The target is a PilZ domain-containing protein from unclassified Betaproteobacteria.

Target sequence: MRNRELRGEARISVRQRGTLKAEIDWFPCLIQDMSGSGFLVLCSREVVVGQVLDFRCELFPGKRLECKIEVRHVSDAGVGTRIVEIDQRGADLCQLYLQEQYSERLNRSG

Starting nanobody, numbered sequentially along the chain: DVQLQASGGGSVQAGGSLRLSCVASQNFSDVTSAGWYRQVPGSQRERVALISRNIIIYAGSVEGRFTISRDNAKNSIYLQMNNLKPEDSAVYYCRAFRRRVYWGQGTQVTVSS

Predicted complex (target, then binder):
Amino acid sequence: MRNRELRGEARISVRQRGTLKAEIDWFPCLIQDMSGSGFLVLCSREVVVGQVLDFRCELFPGKRLECKIEVRHVSDAGVGTRIVEIDQRGADLCQLYLQEQYSERLNRSG
Amino acid sequence: DVQLQASGGGSVQAGGSLRLSCVASQNFSDVTSAGWYRQVPGSQRERVALISRNIIIYAGSVEGRFTISRDNAKNSIYLQMNNLKPEDSAVYYCRAFRRRVYWGQGTQVTVSS
């Protein structure tokens, strides 16, 4: 069910706050970019490649995305992740958000 | 190329109702999201309501008063606007997303106090 990519999908830069959970603790992150398959995030907690985290982000007022992500890369540019568990509502919400962000960039092209 | 035609605007007193309609020139089967936006002169268009599959999003200022709906048989989306307020006055545009964004022509809504 997960990671149905947009036609011509690219990563979209965002400035969005989220939270991650490792074991029992939630901690904040900043989402730098996202696509249909994953997120580039910044967080102060050390994470390692292969680690699976719970992820939450309010994409629209009152509409929270919840999924699990796997750490793919860790660098000074951030933590690259991929979505590894997401339900249909979460996937639809993510795709809708990406469509809206893409639409906003087109509106500003004038 | 998808063409969208919005209608149903007009003048109404505060507390009144209007129903906006938007008809597409092509089948909506490929449209992944559709919605209504509004614009006051000098401002950016703001999202009023959005419908995508089983997700409906409303702006906080209109939630509980406006209802978006979609009728695929008529290639149409609608915005039922109840309990209208002067701050709802704007040009309303419908929008559809099918691989890219398509906009309809605006329809003016004017709410007098």

Every structure and binding effect described here is predicted by computation, not measured.

Step 1 is S33T/L50F/F97L. The nanobody's Ser33 in CDR1 hydrogen-bonds to target Gln99, Leu50 in CDR2 rests on target Leu96 and Glu100, and Phe97 in CDR3 lies against target Gln99 and Tyr102. The variant is predicted to bind far worse than the starting design, which remains the incumbent. It has no reliable pose. A ring at 50 may crowd the target helix, but the three edits cannot be judged separately.

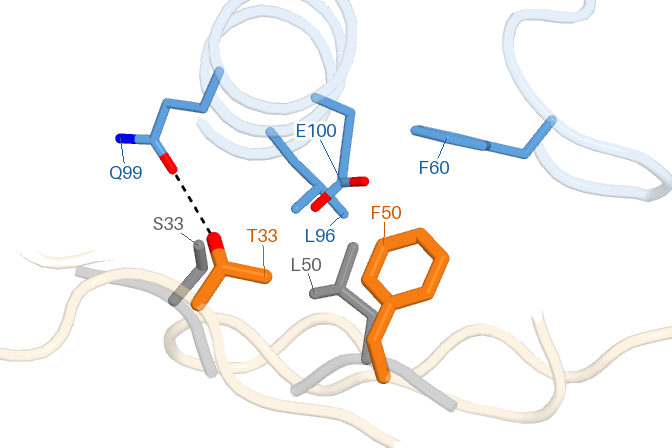
L50F and S33T near target Phe60, Leu96, Gln99 and Glu100, with old side chains gray, new ones orange and target residues blue. Dashes in these pictures mark polar contacts in a single prediction; the discussion ignores those that don't recur across predictions.

Step 2, R53Y/I57Q, changes two CDR2 residues: Arg53, salt-bridged to target Asp92, and Ile57, which sits against target Phe60 and Lys63. It scores far below the incumbent and is dropped. The model cannot place it with confidence. Losing a charge pair and putting a polar amide beside an aromatic ring could each contribute.

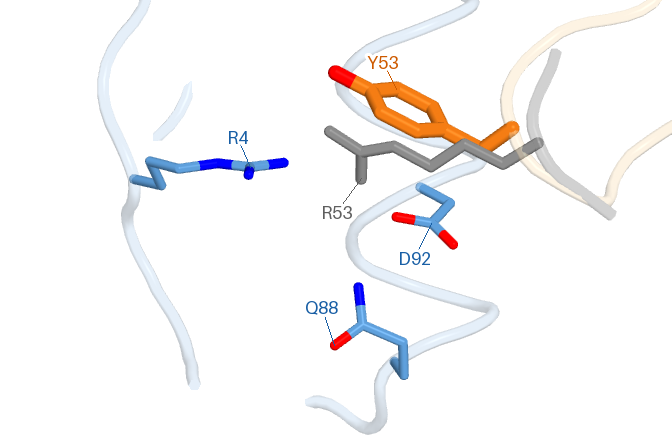
R53Y overlaid on the earlier pose, with target Arg4, Gln88 and Asp92.

Step 3 tries S33N alone, replacing the hydroxyl that bonds to target Gln99. This is predicted to impair binding, so Ser33 stays. No trustworthy pose emerges. Asparagine can also hydrogen-bond, but its extra bulk may not fit this version of the interface.

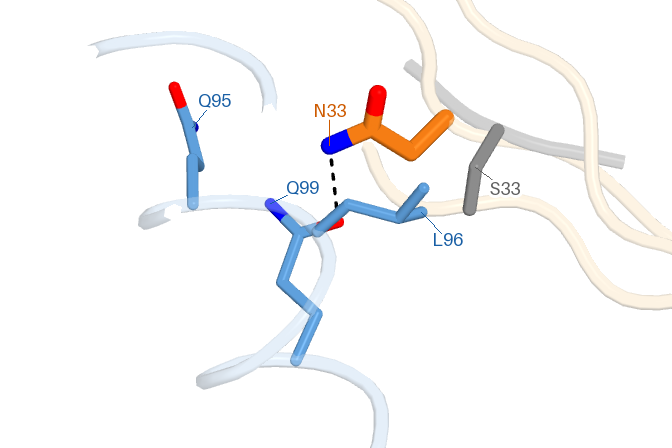
S33N beside target Gln95, Leu96 and Gln99.

Step 4 is N54D, at a CDR2 residue that only grazes target Arg89 and Asp92. Predicted binding is essentially unchanged, and the incumbent stands. The new carboxylate sits near the like charge of Asp92, apparently at little cost in so peripheral a position.

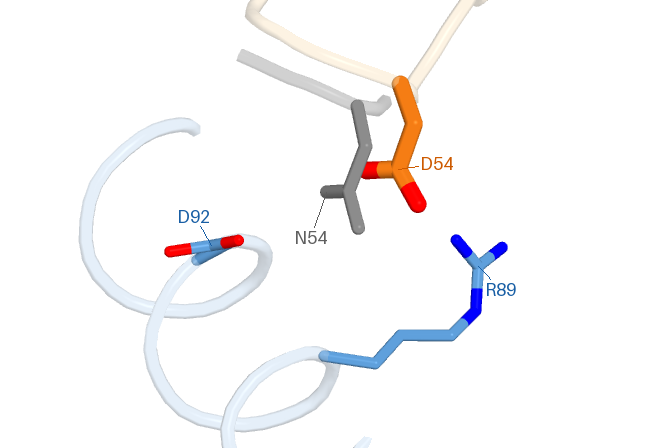
N54D with target Arg89 and Asp92.

Step 5 makes L50Y/R95T. Leu50 covers target Leu96 and Glu100, while Arg95 in CDR3 forms a salt bridge with Glu100 and a hydrogen bond to target Ser103. The modelled interface deteriorates, and neither edit is kept. The pose is uncertain, but threonine has neither the reach nor the charge of arginine, and a ring at 50 may again be too large.

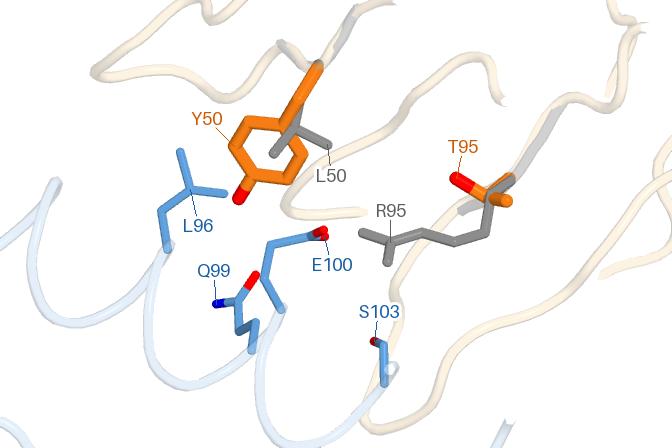
L50Y and R95T overlaid on the earlier pose, with target Leu96, Gln99, Glu100 and Ser103.

In step 6, I57M/F97T replaces the isoleucine on target Phe60 and Lys63 and the phenylalanine on target Gln99 and Tyr102. Predicted binding is much worse, and the pair is discarded. There is no dependable pose to inspect. Flexible methionine may fit less snugly, and threonine offers far less nonpolar surface than a ring.

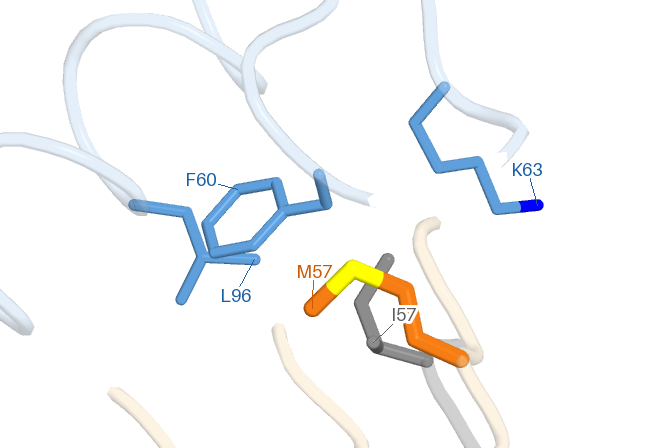
I57M next to target Phe60, Lys63 and Leu96.

Step 7 is T32F/R99D. Thr32 in CDR1 hydrogen-bonds to target Gln99, while the nanobody's Arg99 in CDR3 has no consistent contact. The modelled interface improves, making this the incumbent. Phe32 spreads over target Gln95, Leu96 and Gln99, although Ser33 loses its bond to Gln99. Asp99 makes no lasting contact either. Covering more of the helix with a ring is the likelier explanation, but a charge effect from R99D cannot be excluded.

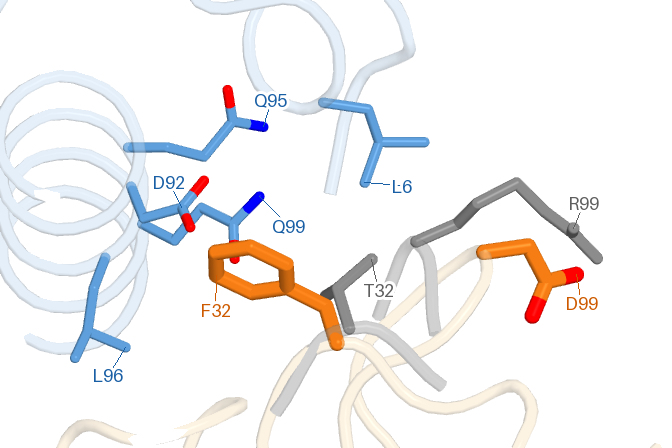
T32F and R99D with target Leu6, Asp92, Gln95, Leu96 and Gln99.

Step 8 combines S33N/N54L. In the incumbent, Ser33 just brushes target Leu96, and Asn54 just brushes target Arg89. The combination is predicted to impair binding severely and is set aside. It yields no convincing pose. Step 3 casts suspicion on Asn33, though the leucine could share the blame.

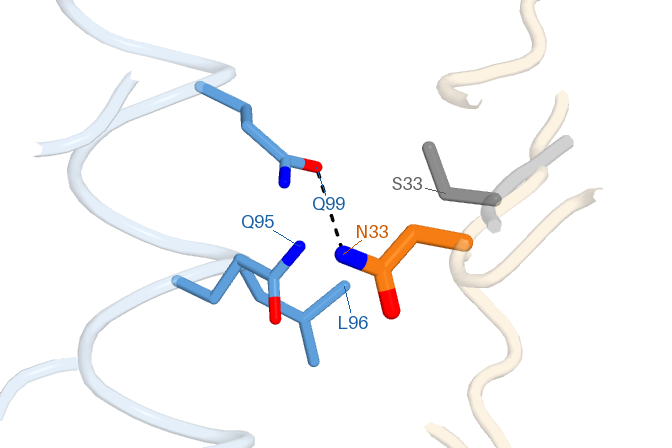
S33N among target Gln95, Leu96 and Gln99.

Step 9 is N54L/V101R. Asn54 has only its light contact with target Arg89, and Val101 in CDR3 no longer touches the target consistently. The result scores below the incumbent, which is retained. Leu54 lies on target Gln88 and Arg89, Arg101 meets target Tyr102 and hydrogen-bonds to Ser103, and Ser33 regains its bond to Gln99. However, the nanobody's Ile55 trades target Asp92 and Leu93 for Arg89 and Leu96, and Arg53 stops packing against Asp92. That CDR2 rearrangement may cost more than the new contacts return.

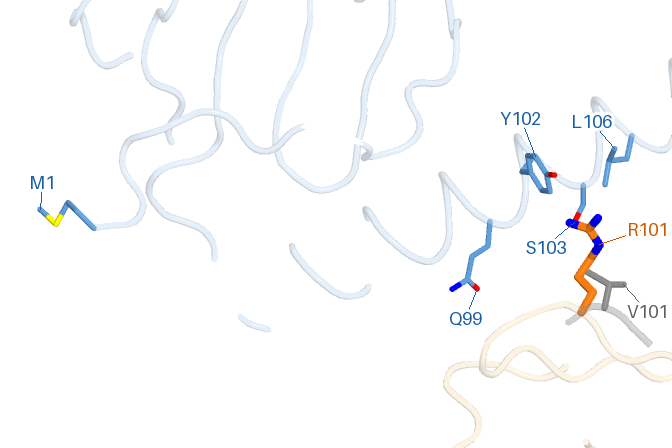
V101R with target Met1, Gln99, Tyr102, Ser103 and Leu106.

Step 10, R53E/I55M, alters the arginine that lies against and pairs with target Asp92, and the CDR2 isoleucine touching Asp92 and Leu93. It is predicted to bind far worse and goes no further. No pose is well supported. Putting a negative charge where a positive one faced Asp92 is a plausible cause, though methionine's share is unknown.

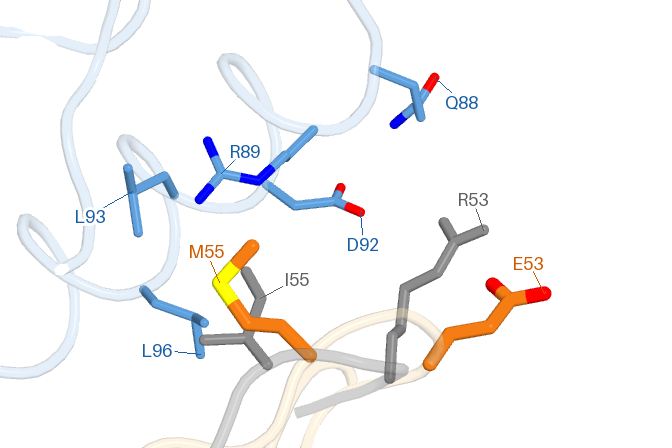
I55M and R53E near target Gln88, Arg89, Asp92, Leu93 and Leu96.

Step 11 makes F97L/R98K in CDR3, where Phe97 leans on target Gln99 and Arg98 has no stable partner. The pair is predicted to improve binding and is carried forward. Leu97 keeps the Gln99 contact and adds target Met1, while Lys98 skims target Leu6. The nanobody's Asp99 forms a backbone-to-backbone hydrogen bond with Met1, Ser33 bonds to target Glu100, and Ile55 reaches Leu96. The smaller leucine may let the loop settle against the target's N-terminus. Its presence in step 1 suggests that the accompanying edits or the background mattered there.

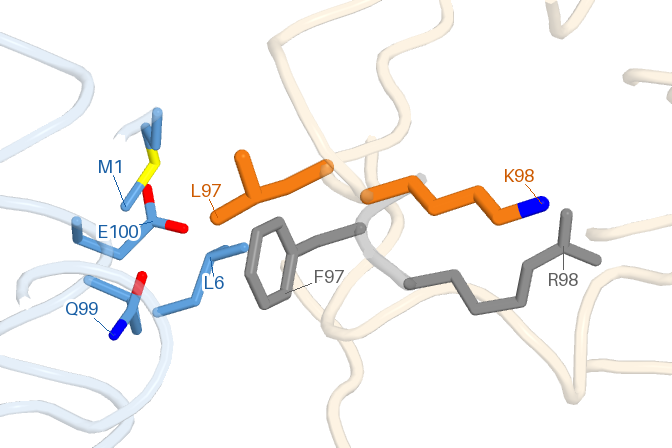
F97L and R98K with target Met1, Leu6, Gln99 and Glu100.

Step 12 is S52I/I57V. Ser52 in CDR2 sits against target Leu96, and Ile57 against target Phe60 and Lys63. The modelled interface deteriorates sharply, so the incumbent holds. The variant's placement is unreliable. Isoleucine may overfill the space at 52, while valine may fall short at 57.

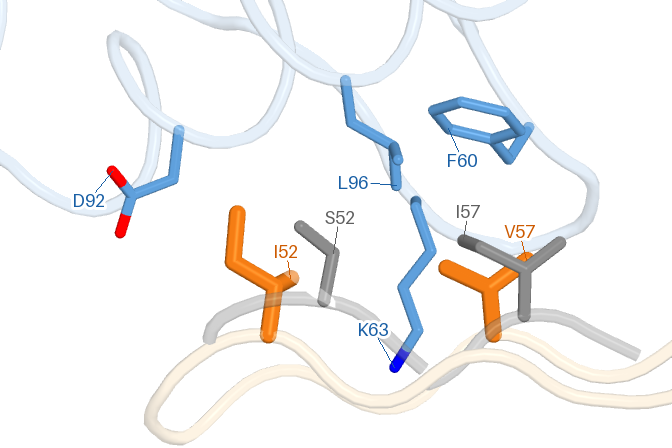
I57V and S52I with target Phe60, Lys63, Asp92 and Leu96.

Step 13 returns to S33N, with Ser33 now hydrogen-bonded to target Glu100. This time the variant is predicted to bind better, and it becomes the incumbent. Asn33 rests on target Leu96 and bonds to both Gln99 and Glu100. Phe32 extends to target Asp92, while Asp99 loses its backbone bond to Met1. An amide can donate and accept hydrogen bonds, which suits these neighbours. Given steps 3 and 8, the CDR3 edits of step 11 probably created the room or geometry it needs.

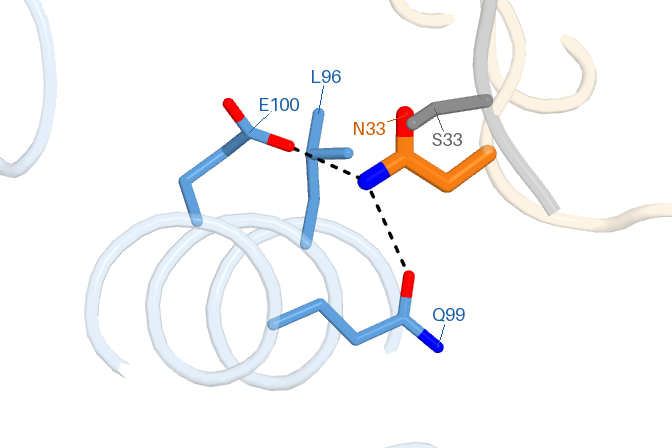
S33N beside target Leu96, Gln99 and Glu100.

Step 14 rewrites part of CDR2 with N54L/I55N/I56E. Asn54 has no persistent contact, Ile55 lies on target Asp92 and Leu93, and Ile56 grazes target Lys63. The variant scores above the incumbent and replaces it. Leu54 covers target Gln88, Arg89 and Asp92, and its backbone hydrogen-bonds to the latter two. Asn55 bonds to Asp92 and the Arg89 backbone while still touching Leu93, and Glu56 remains marginal at Lys63. Ser52 gains a bond to Asp92 as Arg53 gives up its salt bridge. This hydrogen-bond network seems to more than replace the charge pair. Since N54L also appeared in steps 8 and 9, it may need Asn55 beside it, but no edit is isolated here.

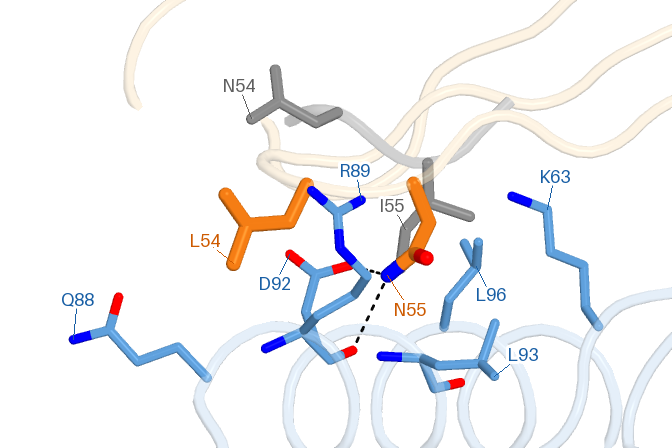
I55N and N54L with target Lys63, Gln88, Arg89, Asp92, Leu93 and Leu96.

Step 15 tests I57L, where the isoleucine now touches target Phe60, Lys63 and Leu96. The swap is predicted to impair binding, and Ile57 is kept. Leucine touches the same residues, so the contacts do not explain the difference. The position of the side-chain branch may matter for fit or loop shape.

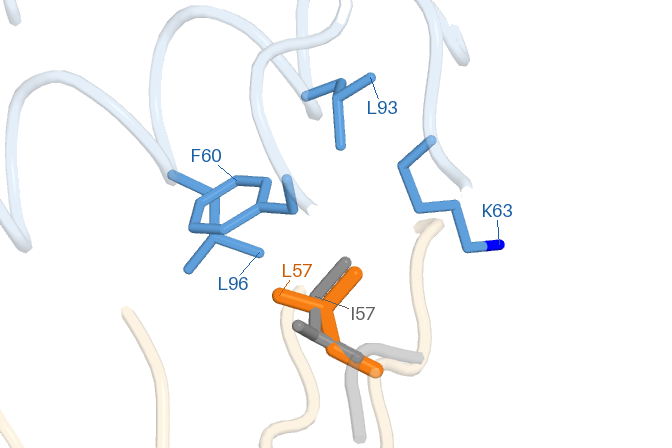
I57L against target Phe60, Lys63, Leu93 and Leu96.

Step 16 is S52A/L54E/I57L. Ser52 bonds to target Asp92 and touches Leu96, Leu54 engages target Gln88, Arg89 and Asp92, and Ile57 contacts Phe60, Lys63 and Leu96. It scores far below the incumbent and is rejected. Ala52 still touches Leu96 but cannot make the hydrogen bond, Glu54 has no steady partner, and Leu57 retains the same neighbours. Asn55 loses its bond to Asp92 and Leu50 loses Leu96, although Arg53 recovers its salt bridge. The breakup of the network around Asp92 probably adds to the cost of I57L.

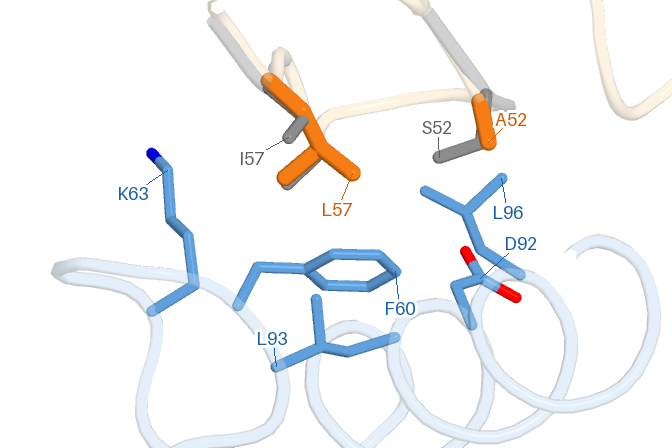
I57L and S52A with target Phe60, Lys63, Asp92, Leu93 and Leu96.

The best design overall is the step 14 incumbent, which carries T32F/S33N/N54L/I55N/I56E/F97L/R98K/R99D. It is predicted to bind far better than the start, and its interface is modelled with confidence.

Final nanobody: DVQLQASGGGSVQAGGSLRLSCVASQNFSDVFNAGWYRQVPGSQRERVALISRLNEIYAGSVEGRFTISRDNAKNSIYLQMNNLKPEDSAVYYCRALKDRVYWGQGTQVTVSS

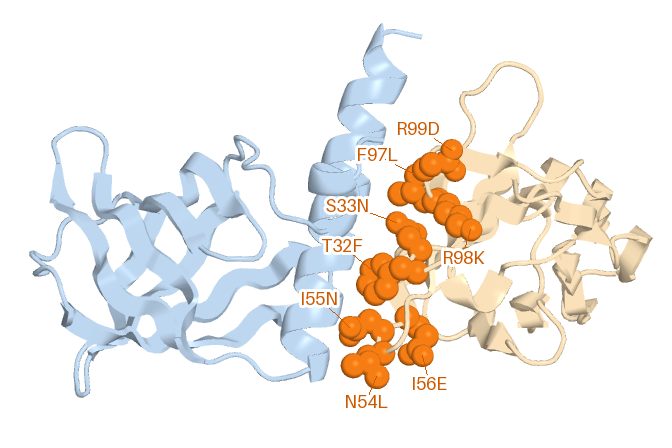
The whole final complex, with the target pale blue, the nanobody pale orange and side chains that differ from the start as orange spheres.

The predictions favor a binder that follows the target's helical face from Gln88 to Ser103. Target Leu96 is the nonpolar centre, covered by an aromatic ring at nanobody position 32, leucine at 50 and isoleucine at 57, which also reaches the strand residues Phe60 and Lys63. Target Glu100 draws positive and polar partners: Arg47 and Tyr37 from the framework, Arg95 from CDR3, and Asn33, which also bonds to Gln99. Target Asp92 is best served by hydrogen bonds from a small serine at 52, asparagine at 55 and the backbone of 53 and 54, with Leu54 lying over Gln88 and Arg89. Leucine at 97 and the backbone at 99 engage target Met1.

The predictions argue against replacing Ile57, even with leucine. Rings at 50, bulk at 52, glutamate at 53 or 54 and loss of Arg95 also look unfavorable, though each was tried only alongside other edits. Asn33, Leu54 and Leu97 all appeared in lower-scoring variants before being kept, so the predictions favor judging such side chains together with the loops around them.